# Fitting a nanobody to a phage head-tail adaptor

The starting design is a nanobody modelled against the strands and neighbouring loops of its target, a head-tail adaptor from unclassified Caudoviricetes.

Starting binder: QVQLVESGGGLVQAGGSLRLSCAASGFTFNDRDMYWYRQAPGKEREWVAAIYPLFGIIEYADSVKGRFTISRDNAKNTVYLQMNSLKPEDTAVYYCYVFLGRKYWGQGTQVTVSA

Target: MQHKITAGQLTEYVVIKEGFNVPDENGEIGGERKVFDARADVLVRSGGELAQYGTVVTSEVITALMWYDKRAKNSMYIEWDGKVYRIEHVRPDSQKRSMIITAEIERDD

The two are predicted to dock like this:
């Protein structure tokens, strides 16, 4: 049984982007492009407890729940709260009504 | 140190059942999204199931939906995969996976389903 999403749950604004070094519609390279935006429920997980002995791995990972959009791909980025995250995976639900994006901080602005 | 240890694999005839376990340590297990993947010989590793505790969501690959059930036990830091109605096509090494800014995989457990 798929979990039902309500619009009130999706309070954050995110932008799905592509195009780091991809030509745009004018043949120009060097910019990111907005693919779509969405409202999402965004959960932040710090990686500060992740370490082999003597090595500290710190990373910020987000998991974003939103309505399904077939344009989302693992090669893209999700921007949230002024930060850009590299998408690790996109997992649609079985009925393609919602999806969950997991992403790792790419830039820390 | 992050560690994922799978167990419960084996040889089973078609139509049978197996339950896989993944014991996790070295990170905060409660509420962490966890995944099962599998890899058949000569094929790429494929996603099988995911559990997202904070969203209350469980998802399955179409090929296993209705036959496999992912679950978790926070007290034991363990994720399970109950596999019913097994088919020869389910033969693979099964991996537990977590993404914590880096990819962490278990060593895998072999599942072999004979006709």
């Amino acid at each position: 049984m798929q979990h039902k999403i309500t619009a009130g749950q999706l309070t954050e604004y995110v932008v799905i982007k592509e195009g780091f070094n991809v030509p745009d519609e004018n043949g120009e390279i060097g910019g990111e492009r907005k693919v779509f935006d969405a409202r999402a429920d965004v959960l932040v997980r710090s990686g500060g407890e992740l370490a082999q002995y003597g090595t500290v791995v710190t990373s910020e990972v987000i998991t974003a729940l939103m309505w399904y959009d077939k344009r989302a791909k693992n090669s893209m980025y999700i921007e949230w709260d002024g930060k850009v995250y590299r998408i690790e995976h996109v997992r649609p639900d079985s009925q393609k009504r919602s999806m969950i994006i997991t992403a790792e901080i790419e830039r820390d602005d | 140190q992050v560690q994922l240890v799978e167990s419960g694999g084996g040889l089973v005839q078609a139509g049978g059942s197996l339950r896989l376990s993944c014991a996790a340590s070295g990170f905060t297990f409660n509420d962490r999204d966890m995944y099962w993947y599998r890899q058949a010989p000569g094929k790429e590793r494929e996603w099988v199931a995911a559990i997202y505790p904070l969203f209350g969501i469980i998802e399955y690959a179409d090929s296993v939906k209705g036959r496999f059930t992912i679950s978790r036990d926070n007290a034991k830091n363990t994720v399970y995969l109950q596999m019913n109605s097994l088919k020869p096509e389910d033969t693979a090494v099964y991996y537990c996976y977590v993404f914590l800014g880096r990819k962490y995989w278990g060593q895998g457990t072999q599942v072999t389903v004979s006709a």

The binder's CDR2 loop lays Tyr52, Leu54, Phe55 and Ile57 across a hydrophobic patch formed by target Leu43, Leu65 and Ile100. CDR1 meets target Arg45 and His89, CDR3 covers target Val61 and Glu88, and the framework reaches target Arg91. Numbering is sequential along each chain, not by an antibody scheme.

All structures and binding outcomes here are computed, and none has been measured. Each mutant carries substitutions in the template, the best binder so far, which changes only when a mutant beats it.

## 1. Tyr52→Leu and Phe55→Tyr

Q: Is this mutant predicted to improve on the template?

A: No, it is a large step backward. In the template, both rings touch target Ile100, and binder Phe55 also covers target Leu43 and Leu65. The mutant cannot be placed reliably, so its contacts cannot show which substitution is responsible.

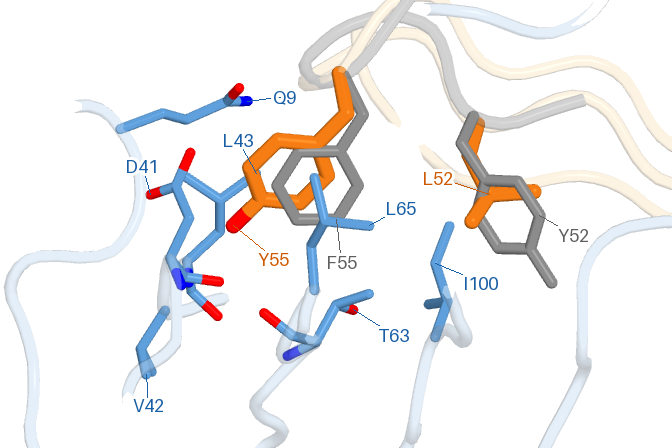
Tyr52→Leu and Phe55→Tyr overlaid on the template's pose, with old side chains gray, new ones orange and target residues, including Leu43, Leu65 and Ile100, blue. Only one of the repeated predictions is pictured each time, with dashes for its possible hydrogen bonds; the discussion ignores those that don't recur across predictions.

## 2. Gly56→Lys and Phe99→Tyr

Q: Is this mutant expected to bind the target worse?

A: Yes, worse. Binder Lys56, like the glycine, only grazes target His3. Binder Tyr99 gains a hydrogen bond to target Glu104 but leaves target Thr102, and binder Tyr97 loses its bond to target Glu88. The added hydroxyl may unsettle a snug fit.

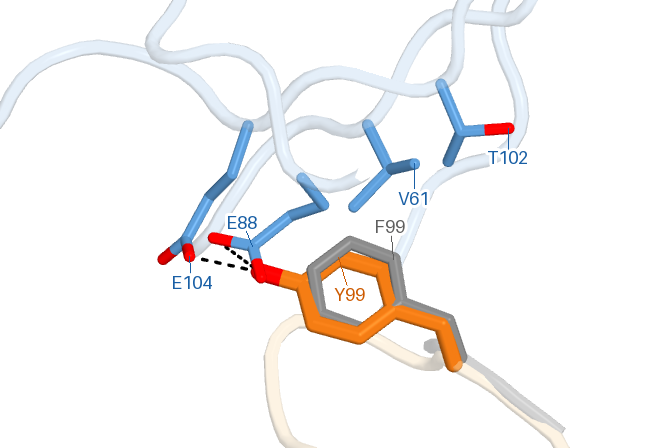
Phe99→Tyr beside target Val61, Glu88, Thr102 and Glu104.

## 3. Phe55→Leu and Phe99→Tyr

Q: What do these substitutions do to the predicted strength of the complex?

A: They weaken it greatly. Both of the binder's broadly packed phenylalanines change at once, and no dependable pose emerges. Disturbing two anchors together may be more than the interface can absorb.

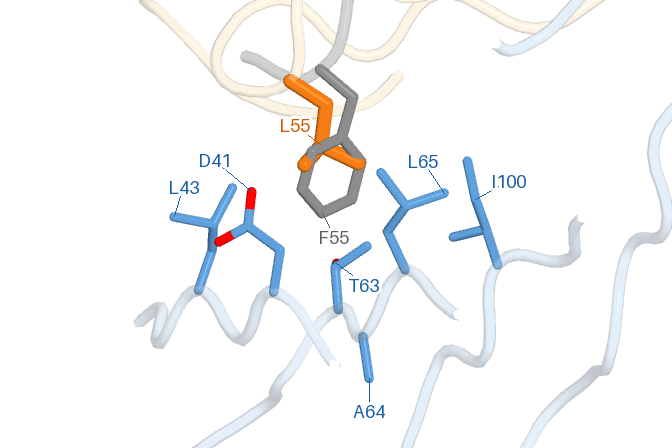
Phe55→Leu beside target Leu43, Thr63, Leu65 and Ile100.

## 4. Gly56→Arg and Leu100→Pro

Q: Suppose these substitutions enter the binder. What happens to its modelled binding?

A: Probably little change at all. Binder Pro100 keeps the leucine's contact with target Leu50 and adds target Gly47, Val61 and Glu104, while binder Arg56 finds no lasting partner. Binder Glu59, however, loses its hydrogen bond to the backbone of target Ser94, so gains and losses may cancel.

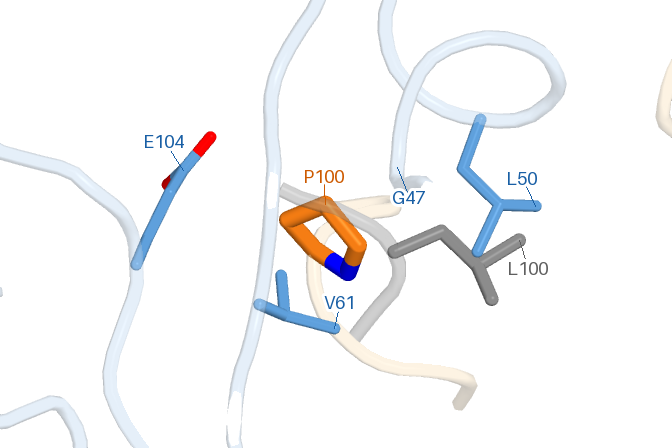
Leu100→Pro among target Gly47, Leu50, Val61 and Glu104.

## 5. Tyr35→His and Leu100→Gln

Q: Is it fair to expect this mutant to outperform the template?

A: No, it is predicted to underperform badly. The shorter binder His35 loses the tyrosine's hydrogen bond and packing with target His89, and polar Gln100 trades target Leu50 for Gly47. The binder shifts, and its Arg32 loses a salt bridge to target Glu49.

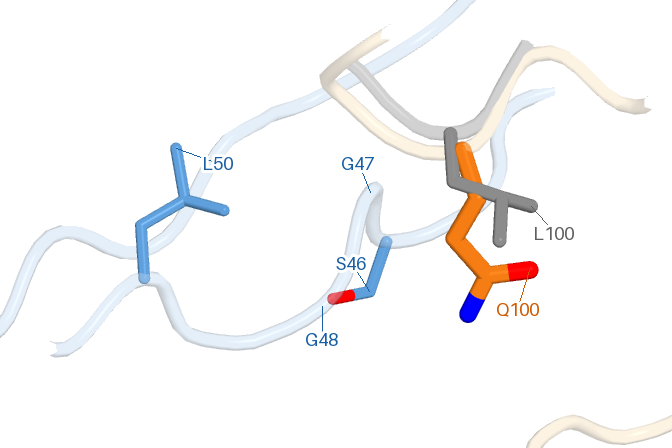
Leu100→Gln near target Gly47 and Leu50.

## 6. Phe55→Trp and Glu59→Arg

Q: Where does this mutant stand relative to the template in predicted binding?

A: Far behind. Binder Glu59 lies near the like charge of target Asp93, so arginine looks attractive, but the glutamate also bonds to target Ser94. Losing that bond or crowding the hydrophobic patch with tryptophan could hurt; without a trustworthy pose, both remain guesses.

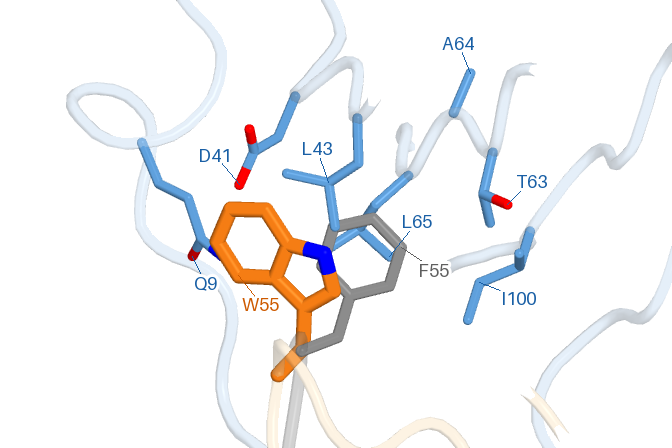
Phe55→Trp overlaid on the template's pose, near target Leu43, Leu65 and Ile100.

## 7. Tyr35→Asp and Phe55→Leu

Q: Do the predictions make this mutant an improvement on the template?

A: No, they are roughly equal. Binder Leu55 still covers target Leu43, Leu65 and Ile100, but no longer target Asp41 or Thr63. Binder Asp35 exchanges target His89 for a salt bridge with target Arg91, which may compensate for the reduced packing.

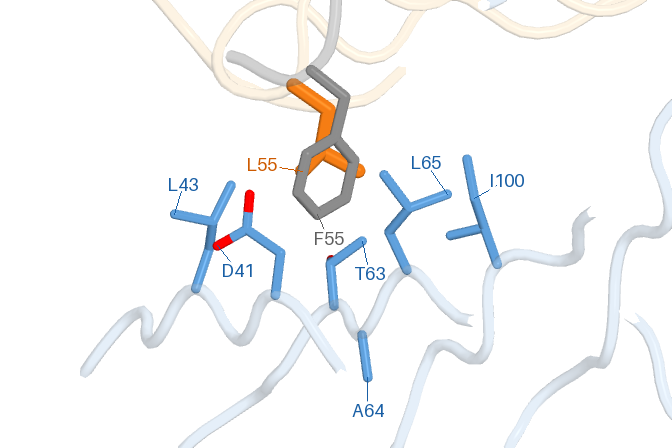
Phe55→Leu with target Asp41, Leu43, Thr63, Leu65 and Ile100.

## 8. Phe55→His and Ile57→Val

Q: Is this mutant predicted to bind worse?

A: Yes, far worse. Binder His55 adds hydrogen bonds to target Asp41 and Thr63, but the smaller Val57 loses target His3. Binder Asp33 and Tyr97 also lose their bonds to target Thr63 and Glu88, respectively. The new polar contacts may not repay these losses and the thinner hydrophobic cover.

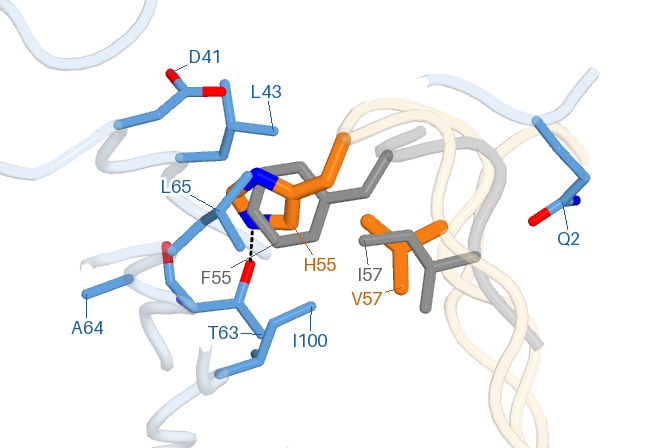
Phe55→His and Ile57→Val near target Asp41, Thr63, Leu65 and Ile100.

## 9. Leu100→Ile and Gly101→Arg

Q: What does this pair do to the computed strength of the complex?

A: It weakens it sharply. Binder Gly101 sits just against target Ser59, Val61 and Glu104, where arginine may lack room, and branched Ile100 could fit target Leu50 differently. The mutant's placement is too uncertain to check either idea.

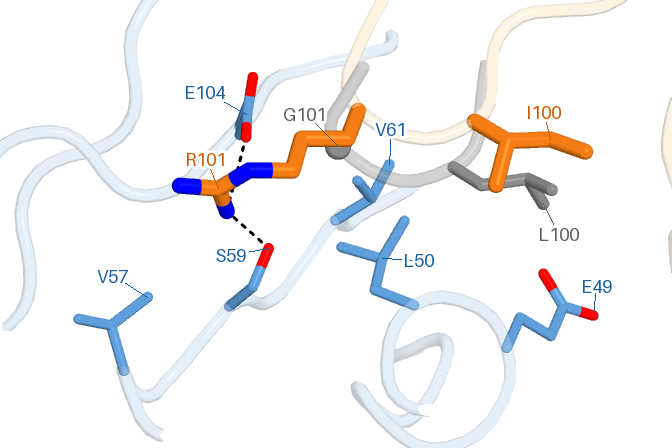
Leu100→Ile and Gly101→Arg near target Leu50, Ser59, Val61 and Glu104.

## 10. Ile57→Leu and Phe99→Met

Q: Suppose the binder takes these substitutions. What is expected of its binding?

A: It probably weakens. Binder Leu57 loses target Leu65, binder Met99 loses target Thr102, and the bond from binder Tyr97 to target Glu88 disappears. Both replacements remain hydrophobic, which suggests that shape matters too.

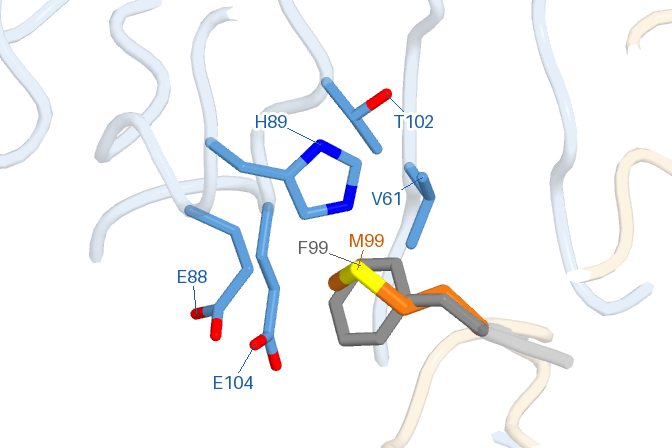
Phe99→Met beside target Val61, Glu88, Thr102 and Glu104.

## 11. Phe27→His and Tyr97→Trp

Q: Can we say that this mutant outperforms the template in predicted binding?

A: No, it underperforms severely. Binder Phe27 only brushes target Glu49 and Leu50, whereas binder Tyr97 hydrogen-bonds to target Glu88. Replacing that tyrosine with a bulkier ring is a plausible cause, but the mutant has no reliable pose and neither substitution is tested alone.

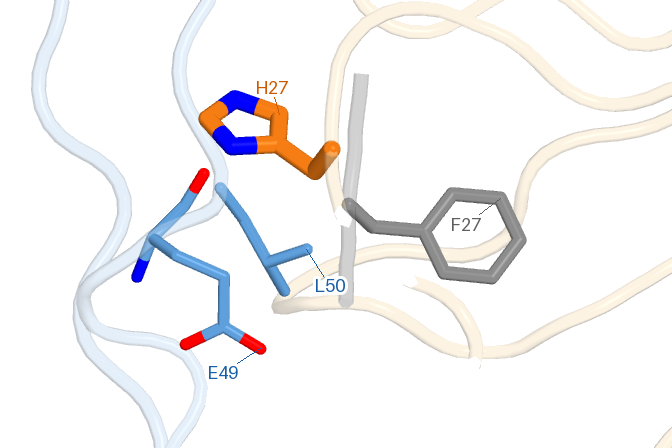
Phe27→His overlaid on the template's pose, near target Glu49 and Leu50.

## 12. Gly56→Arg and Arg102→Met

Q: Where does this mutant's computed binding stand against the template's?

A: Ahead. Binder Arg56 merely grazes target His3, and binder position 102 has no stable target contact before or after, so the contacts do not explain the gain. Both substitutions are carried into the new template.

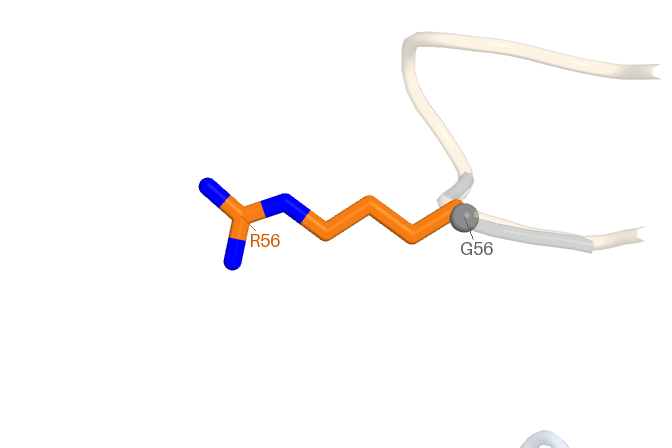
Gly56→Arg, with no target residue close enough to draw.

## 13. Leu54→Ile and Gly101→Glu

Q: Is this mutant predicted to be an improvement on the template?

A: No, it is a long step backward. Binder Ile54 still rests on target Leu43. Binder Glu101 reaches target Val57, but binder Tyr35 and Tyr97 lose their hydrogen bonds to target His89 and Glu88. Added bulk, perhaps with repulsion from target Glu104, may displace CDR3.

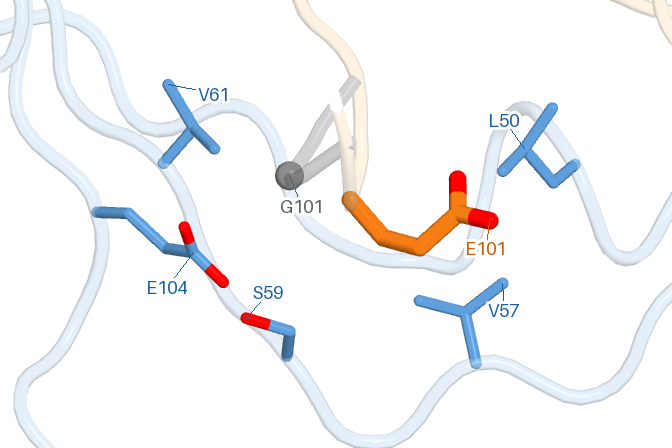
Gly101→Glu near target Val57, Ser59, Val61 and Glu104.

## 14. Arg32→Asn and Gly101→Asn

Q: Does this mutant bind worse in the predictions?

A: Yes, worse. Binder Asn32 hydrogen-bonds to target Arg45 but gives up the salt bridge to target Glu49. Binder Asn101 touches target Leu50 and Val57, and the same tyrosine hydrogen bonds vanish again. Since asparagine is neutral, the loss of glycine may matter more than charge.

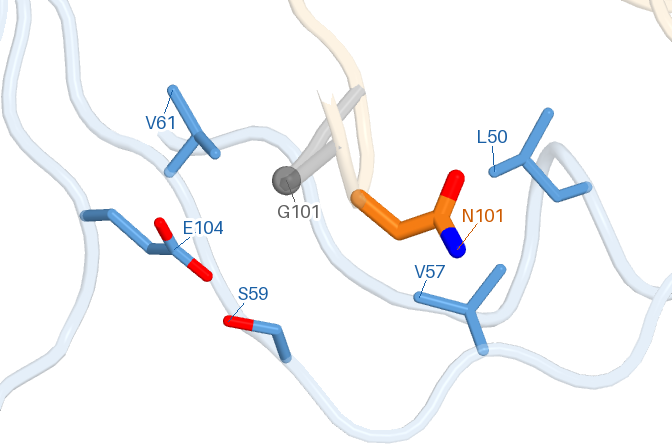
Gly101→Asn near target Leu50, Val57 and Glu104.

## 15. Arg32→Gln and Phe55→Tyr

Q: What do these substitutions do to the modelled strength of the complex?

A: They strengthen it. Binder Tyr55 keeps the phenylalanine's packing and adds hydrogen bonds to target Thr63 and the backbone of target Asp41, Thr63 and Leu65, although binder Asp33 loses its bond to that threonine. Binder Gln32 surrenders the bridge to target Glu49 but removes a positive charge beside target Arg45.

Either change could help, and both join the template. Tyr55 also appears in mutant 1, whose poor result may therefore reflect losing binder Tyr52 or the different background.

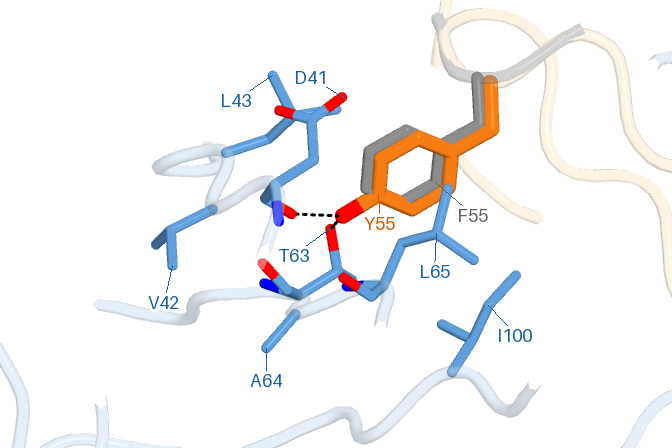
Phe55→Tyr among target Asp41, Leu43, Thr63, Leu65 and Ile100.

## 16. Tyr52→Val and Ile57→Gln

Q: Suppose this pair is introduced. What happens to predicted binding?

A: It probably weakens a great deal. In the template, binder Tyr52 and Ile57 both lean on target Ile100, and Ile57 also on target Leu65. Shrinking one and making the other polar may uncover this patch, though no convincing pose is available to confirm it.

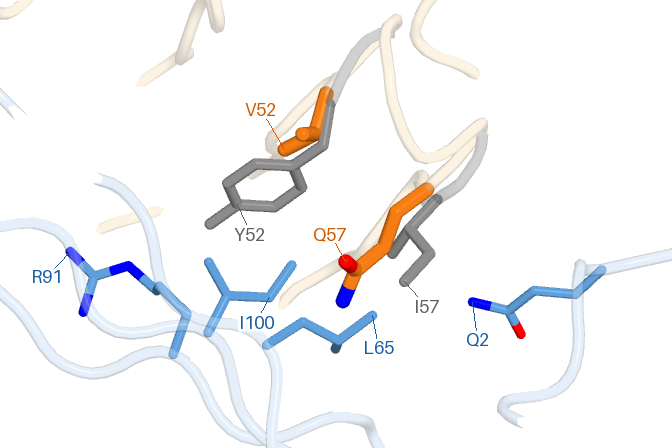
Tyr52→Val and Ile57→Gln overlaid on the template's pose, near target Leu65, Arg91 and Ile100.

## What this target wants

The best design is mutant 15, which carries Arg32→Gln, Phe55→Tyr, Gly56→Arg and Arg102→Met. Its interface is confidently modelled, and it is predicted to bind far better than the start.

Final binder: QVQLVESGGGLVQAGGSLRLSCAASGFTFNDQDMYWYRQAPGKEREWVAAIYPLYRIIEYADSVKGRFTISRDNAKNTVYLQMNSLKPEDTAVYYCYVFLGMKYWGQGTQVTVSA

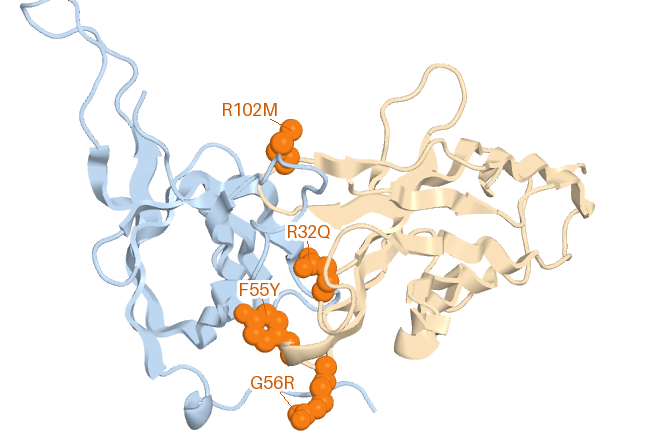
The final complex, with the target pale blue, the binder pale orange and side chains that differ from the start as orange spheres.

The predictions favor hydrophobic cover over target Leu43, Leu65 and Ile100, supplied by binder Tyr52, Leu54, Tyr55 and Ile57. Tyrosine seems to suit position 55 because it both packs and bonds to the target's backbone. In CDR3, they favor Phe99 against target Val61 and Thr102, glycine at 101, and Tyr97 and Lys103 as polar partners for target Glu88.

Around this core, the favored design pairs binder Asp33 with target Arg45, with neutral Gln32 alongside. Binder Tyr35, Tyr37 and Trp47 offer aromatic side chains to target His89 and Arg91, while binder Glu59 and Lys65 hydrogen-bond to target Ser94.

The predictions disfavor mutants that put a side chain at binder position 101, shrink Tyr52, replace Ile57 or Phe99, or lose Tyr97's bond to target Glu88, even when they gain contacts elsewhere. Because every mutant pairs two substitutions, these preferences for single positions remain inferences.